Minibinder substitutions against molybdopterin-guanine dinucleotide biosynthesis protein B

The target was molybdopterin-guanine dinucleotide biosynthesis protein B from Bacillaceae.

Target sequence: MALGRAMKLLQIVGFSNSGKTTLIEKALQYMVEKGLSVATIKHHGHGKKLLALDTGKDSHRYREAGAVGSAVAASETLQLQVQKKEPWSAEEILSIYEKLDLDGVLIEGFKQEPFPKIAMIRHTEDLTMFEGMENLQAVIYWEAIDGLEKKGISFFHIKEEQAYLEWMYQQLEAKHE

Starting minibinder: SIRLTVNADDPDILDIIRRIITRIARRLARRRRRRNGGDDSSAAAVVVVAEFDDDDDDDDRNLLRIIIKLR

The two are predicted to dock like this:
């Protein structure tokens, strides 16, 4: 298959407090332990702003004068911060990731994007908000939902953690053409 | 530590970022392989996290943080 042959994508969508961030963290650990190189796109802690890497006044002054970024490197970690005038988009971040030879990317939110996605829902009535989304592949649900059958969509209860983590792994591990 | 200054309005900002990240990630991967004695059976996994200040309150989504860790 020609599309998606470089890097597999999987979005995690759902309302606030549906468990998206926790799922992404668990899936990342699971996939890395099984040998995948995986990146994430996620929001920094709910209600908190990212702190500048250089918390000194110099970083602040450079940004006001037109400087846009800083980088900090340690023995096994690189941090890079970059500020733009326009909001960052998923596509821009993915274009950066293409250079890193990743197996896949887990994406929190960006529900208007057309990538393969999982919806997390807490309440039965939330299902209708997600059923029509482009490329919905699975639903992880908290409450038991009557009539949980739809062609092409897998359904997992939130307690079936091993099952949906393995399913997610298989989506990113899938063989290229 | 490394400090970088990049023009906010540079039309090539994404390409500059990609070159920086690729160069540094390759250097970190080579350093890890030497510390592990060149073990080929344990390929270094790269964990990359992109975070940005964002919520539904219309706060500015203009700051991106990229964190690269070798596993």
């Amino acid at each position: 298959m020609a599309l998606g042959r470089a890097m597999k994508l999987l979005q995690i969508v759902g309302f606030s407090n549906s468990g998206k961030t926790t799922l992404i963290e668990k899936a990342l650990q699971y996939m890395v332990e099984k040998g995948l190189s995986v990146a994430t796109i996620k929001h920094h802690g709910h209600g908190k702003k990212l702190l500048a890497l250089d918390t000194g006044k110099d970083s602040h002054r450079y940004r006001e004068a037109g400087a846009v970024g800083s980088a900090v490197a340690a023995s096994e970690t690189l941090q890079l911060q970059v500020q733009k005038k326009e909001p960052w988009s998923a596509e821009e971040i993915l274009s950066i990731y293409e250079k890193l030879d990743l197996d896949g990317v887990l994406i929190e939110g960006f529900k208007q994007e057309p990538f393969p996605k999982i919806a997390m829902i807490r309440h039965t009535e939330d299902l209708t908000m997600f059923e029509g989304m482009e490329n919905l592949q699975a639903v992880i649900y908290w409450e038991a939902i009557d009539g949980l059958e739809k062609k092409g969509i897998s359904f997992f209860h939130i307690k079936e953690e091993q099952a949906y983590l393995e399913w997610m792994y298989q989506q990113l591990e899938a063989k290229h053409e | 530590s490394i400090r970088l200054t990049v023009n906010a309005d540079d039309p090539d900002i994404l390409d500059i970022i990609r070159r920086i990240i690729t160069r540094i990630a390759r250097r970190l991967a080579r350093r890890r392989r030497r510390r592990n004695g060149g073990d080929d059976s344990s390929a270094a996994a790269v964990v990359v996290v992109a975070e940005f200040d964002d919520d539904d309150d219309d706060d500015d989504r203009n700051l991106l943080r990229i964190i690269i860790k070798l596993r």

All structures and changes in binding described here were computed by a model, not measured.

1. V48P+D54G+L63E+I66A scored below the starting design, which remained the baseline. Neither was placed reliably on the target, so contacts could not explain the drop. Proline in the binder's first strand and the loss of two large hydrophobic side chains from its second may have destabilized the fold.

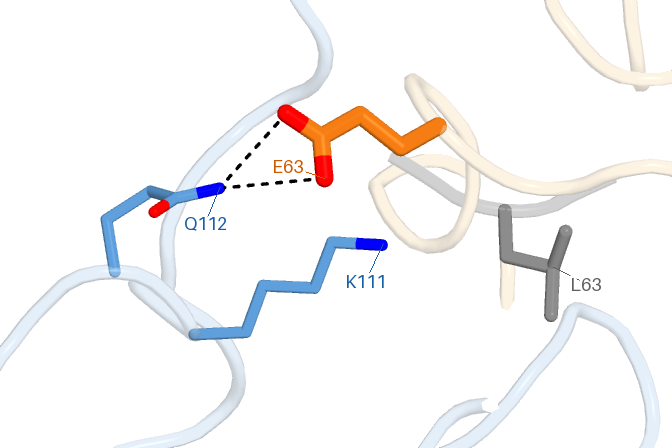
L63E near target Lys111 and Gln112, with the old binder laid onto the new pose (old side chain gray, new one orange, target residues blue). The close-ups each come from a single predicted structure, whose polar contacts are dashed; the text follows the consensus of the predictions, so the two can differ.

2. V6I+L28F+L63F+L64Q also had lower predicted affinity and was dropped. The substitutions spanned a binder loop, the helix and the second strand, and with the binding mode still unresolved, none could be singled out.

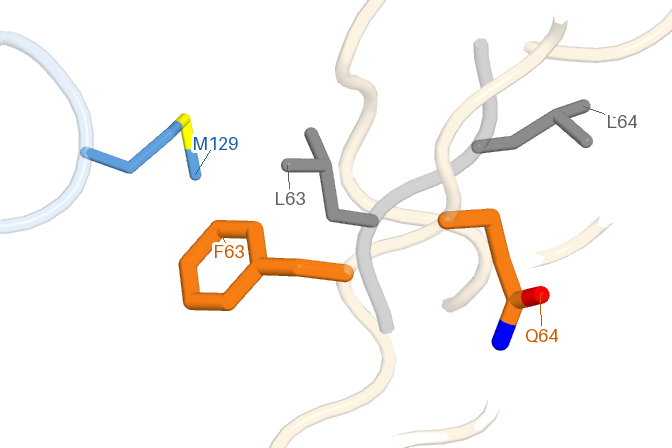
L63F+L64Q near target Met129, with the old binder laid onto the new pose.

3. L14M scored about level with the baseline and was not kept. One hydrophobic helix residue replaced another, and the binder's placement stayed uncertain.

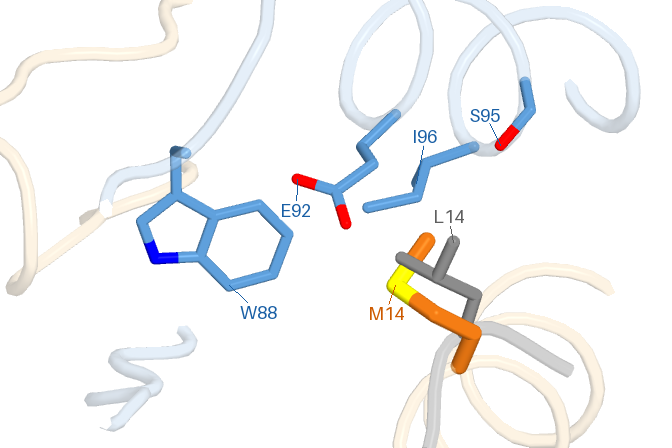
L14M with target Trp88, Glu92, Ser95 and Ile96.

4. I68V left predicted affinity essentially unchanged and was set aside. Trimming one carbon from this second-strand side chain produced no dependable interface.

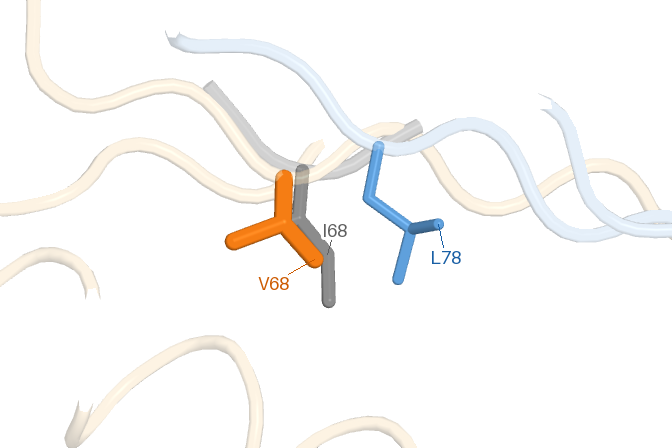
I68V beside target Leu78.

5. R18N made no appreciable difference to the score. It removed a positive charge from the helix without settling where the binder sat, and was not carried forward.

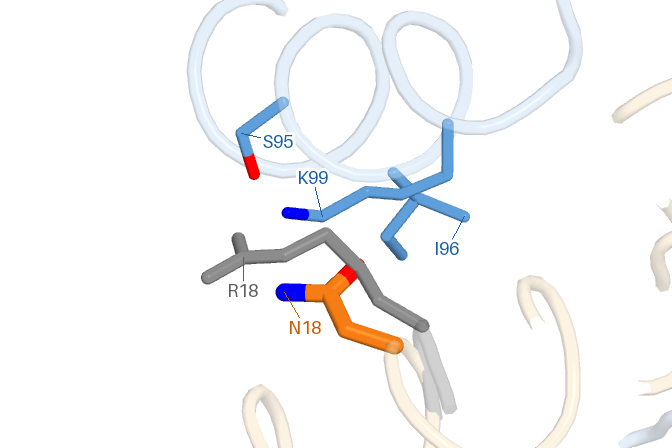
R18N with target Ser95, Ile96 and Lys99.

6. N7M scored about the same too, so the starting sequence remained the baseline. Making this polar loop residue hydrophobic left the docking just as doubtful.

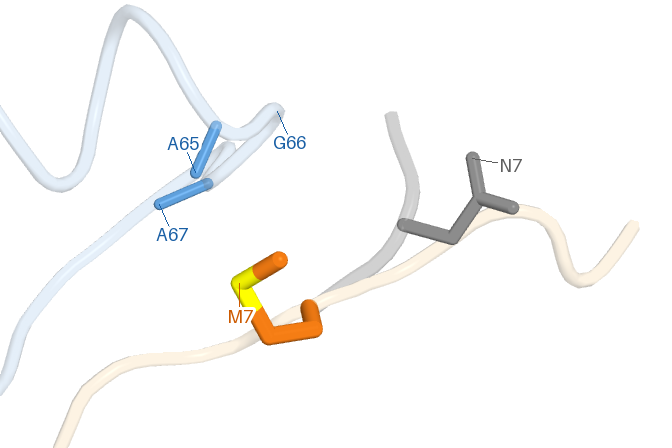
N7M near target Ala65, Gly66 and Ala67.

7. V48Y had higher predicted affinity and became the baseline. The binder now took up a defined position. Its Tyr48, in the first strand, made a main-chain hydrogen bond with target Thr40 and rested against target Tyr97 and Leu100. The ring probably reached a hydrophobic patch that valine was too short to cover, helping to hold the strand in register.

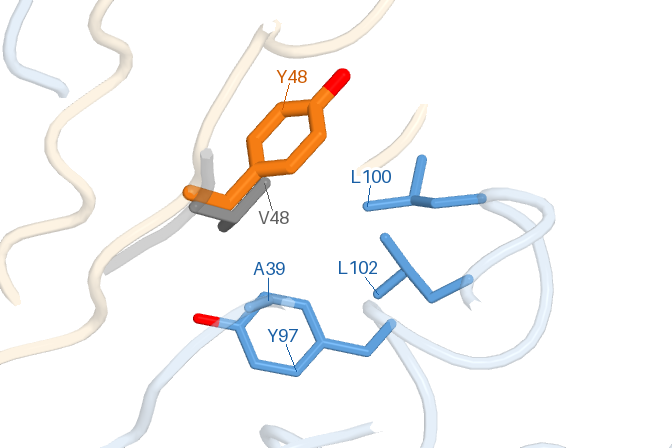
V48Y among target Ala39, Tyr97, Leu100 and Leu102.

8. R32K+V47F+E51Y+I66M scored below the new baseline and was discarded. Beforehand, binder Arg32 formed a salt bridge with target Glu76, and binder Val47 touched target Leu28. Binder Glu51 lay against target Lys42 and hydrogen-bonded to His44, while binder Ile66 paired with the backbone of target Leu80. The mutant could no longer be placed reliably. Bulky rings in the first strand may have disturbed its fit, but no substitution was tested alone.

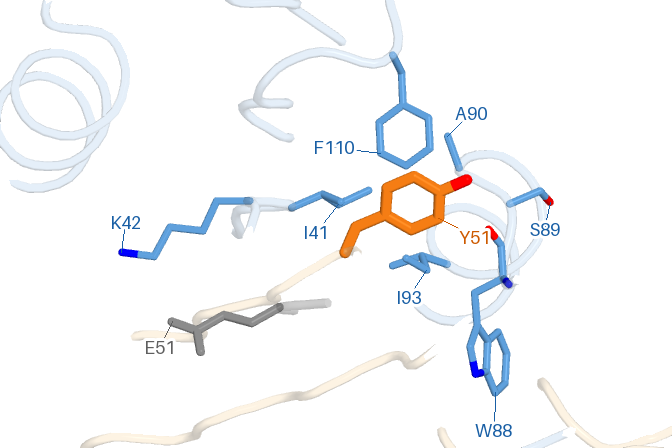
E51Y laid onto the earlier design's pose, with target Ile41, Lys42, Trp88, Ile93 and Phe110.

9. L14V left predicted affinity about where it was and was not adopted. On the binder helix, Leu14 had contacted target Trp88, Glu92 and Ile96, whereas valine met Ser95 and Ile96. Elsewhere, binder Leu28 gained target Glu76 and binder Tyr48 gained target Leu102, while binder Ala50 lost target Ile93. These shifts may have balanced out, suggesting some tolerance for a smaller hydrophobic residue here.

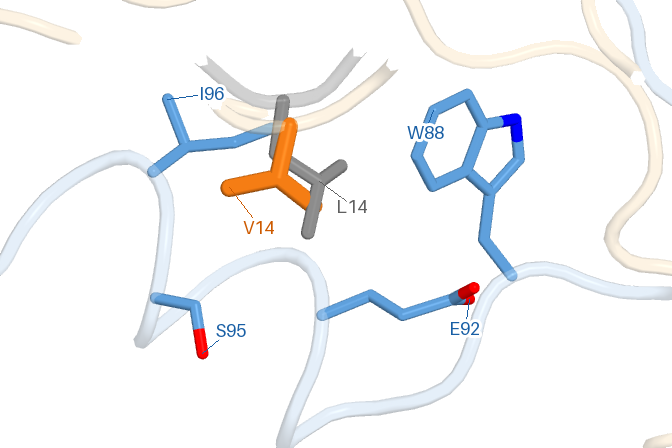
L14V with target Trp88, Glu92, Ser95 and Ile96.

10. K69R lowered predicted affinity and was rejected. Binder Lys69, near the end of the second strand, had only grazed target Glu76 and Thr77, yet with arginine the whole docking became uncertain. The charge was the same, and such marginal contacts did not explain the result.

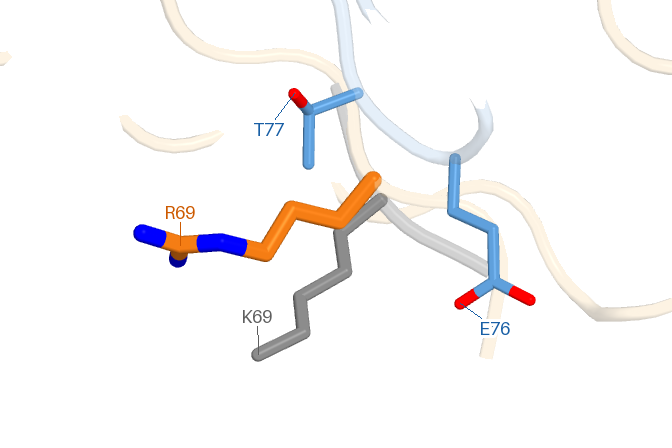
K69R beside target Glu76 and Thr77.

11. L64I scored below the baseline, so leucine stayed. Both residues made a backbone hydrogen bond from the second strand to target Val82 and touched target Trp88, but only leucine reached target Ile93. Binder Ala50 and Phe52 also lost Ile93, and binder Ile2 lost its backbone bond to target Ala71, despite new contacts elsewhere. Isoleucine branches closer to the backbone, which may have suited this hydrophobic site less well.

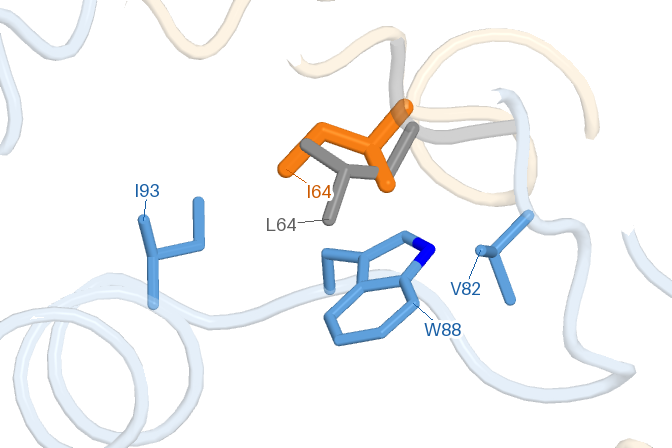
L64I with target Val82, Trp88 and Ile93.

12. D56V scored above the baseline and was carried forward with V48Y. Binder Asp56, in the loop between the strands, had no consistent partner, whereas valine settled against target Pro87. A small nonpolar side chain plausibly suited the proline ring better than a carboxylate did. Binder Ile2, Leu4 and Tyr48 also gained contact with target Ala71, Leu80 and Leu102, respectively, although binder Leu14 lost target Trp88 and the side chain of binder Asn62 lost its hydrogen bond to target Lys84.

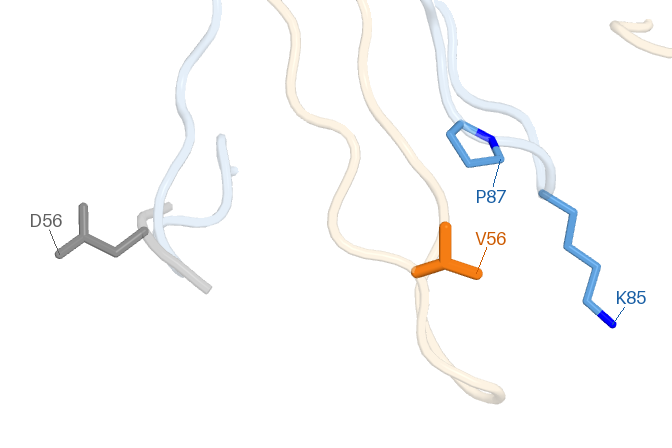
D56V near target Lys85 and Pro87, with the old binder laid onto the new pose.

13. L64F had far lower predicted affinity and was dropped. Binder Leu64 had sat against target Trp88 and Ile93 while pairing with Val82, and phenylalanine left no credible docked arrangement. The ring was probably too large for the space. Together with L64I, this suggested that the site depended on leucine's shape as well as its hydrophobicity.

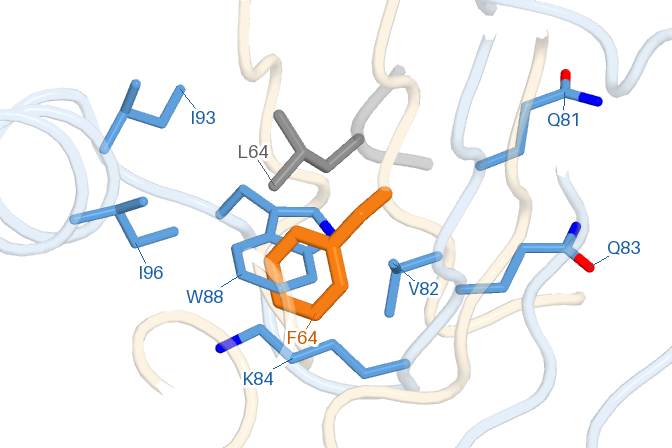
L64F laid onto the earlier design's pose, with target Val82, Trp88, Ile93 and Ile96.

14. R3S+L4I+I17V+R65L scored far below the baseline and was not kept. Binder Arg3 had formed a salt bridge with target Asp54, and binder Leu4 had paired with the backbone of target Gly69 and Ser70. Binder Ile17 had nestled among target Val82, Trp88 and Ile96. Binder Arg65 had stretched across target Leu50, Leu53, Gln79 and Gln81, hydrogen-bonding to Gln79 and the Leu51 backbone. The mutant's placement was unreliable. Losing both arginines' polar interactions was a plausible cause, but could not be separated from the two hydrophobic swaps.

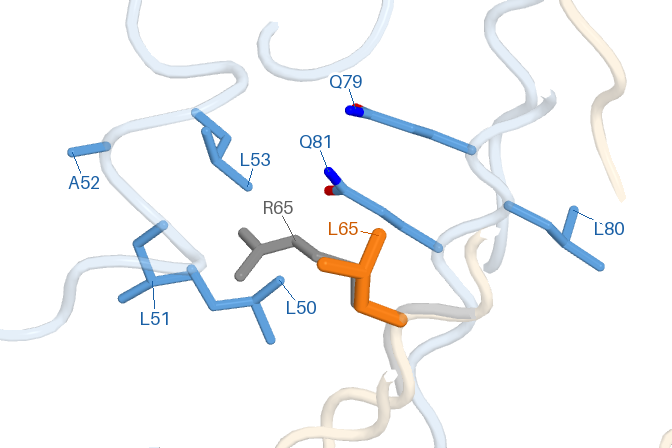
R65L with target Leu50, Leu51, Leu53, Gln79 and Gln81.

15. L4V+T5F+N62S+L63Q gave higher predicted affinity, and all four substitutions entered the baseline. Binder Leu63 had lain against target Leu50, Gln81 and Gln83. Glutamine kept the Leu50 contact and hydrogen-bonded to both target glutamines, a plausibly better match for that polar surface. Binder Ser62 retained backbone bonds to target Lys84 and Trp88, but exchanged asparagine's side-chain bonds to the target backbone at Lys85 and Glu86 for one at Trp88. Binder Phe5 met target Tyr62 and Ala67 as threonine had, while binder Val4 lost target Leu80 and only brushed Gly69 and Ser70. The gain could be credited only to the set.

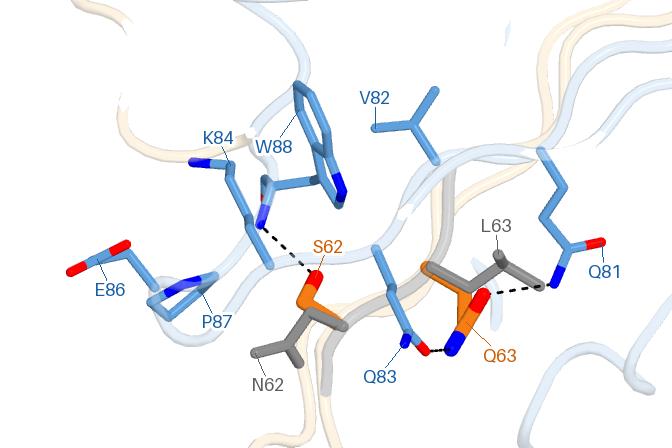
N62S+L63Q with target Gln81, Gln83, Lys84, Glu86, Pro87 and Trp88.

16. V6I+I24L+F52V+I68V scored above that baseline and was kept. Binder Phe52 had spread over a broad target patch including Ile41, Trp88, Ile93 and Phe110. Valine's side chain touched only target His43 and Trp88, but the backbone pairing with Lys42 and His44 survived. Binder Leu24 added target Gln79 to the existing Leu78 contact, binder Val68 kept the backbone bond to Leu78, and binder Ile6 lost the one to target Val68. Elsewhere, binder Ile17 and Ile21 gained target Leu80, while binder Arg32 lost its salt bridge. Valine's preference for strands or closer helix packing may have helped, though only I68V had been tried alone, with no effect in an earlier, poorly placed binder.

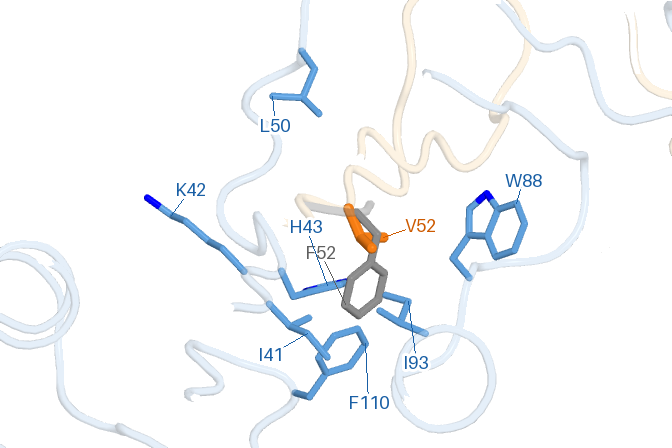
F52V with target Ile41, Lys42, His43, Trp88, Ile93 and Phe110.

That last mutant was the best overall, with far higher predicted affinity than the start and a moderately confident modelled interface. It carried L4V+T5F+V6I+I24L+V48Y+F52V+D56V+N62S+L63Q+I68V.

Final sequence: SIRVFINADDPDILDIIRRIITRLARRLARRRRRRNGGDDSSAAAVVYVAEVDDDVDDDDRSQLRIIVKLR

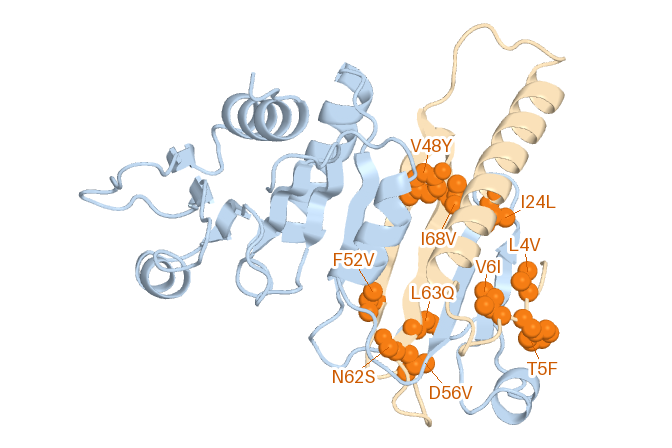
The whole final complex, with the target pale blue, the binder pale orange and side chains that differ from the start as orange spheres.

For this target, the predictions favored a binder that paired backbones along two strands: binder positions 48 to 52 with target Thr40 to His44, and binder positions 62 to 68 with target Lys84 back to Leu78. The clearest side-chain preferences came from single substitutions. These were tyrosine at 48 against target Tyr97 and Leu100, valine at 56 beside target Pro87 (a contact not retained in the final model), and leucine at 64 against target Trp88 and Ile93.

With less direct support, the predictions favored a small hydrogen-bonding residue at binder position 62, glutamine at 63 facing the target's glutamines, and arginines at 3 and 65. Aliphatic helix residues at 14, 17, 21 and 24 covered target Leu78, Leu80, Trp88 and Ile96, and position 52 did not need a large ring.

The clearest changes to avoid were an aromatic or beta-branched residue at binder position 64 and arginine at 69. Proline at 48, rings at 47 and 51, and removal of Arg3 and Arg65 also accompanied lower predicted affinity, though each was seen only in combination.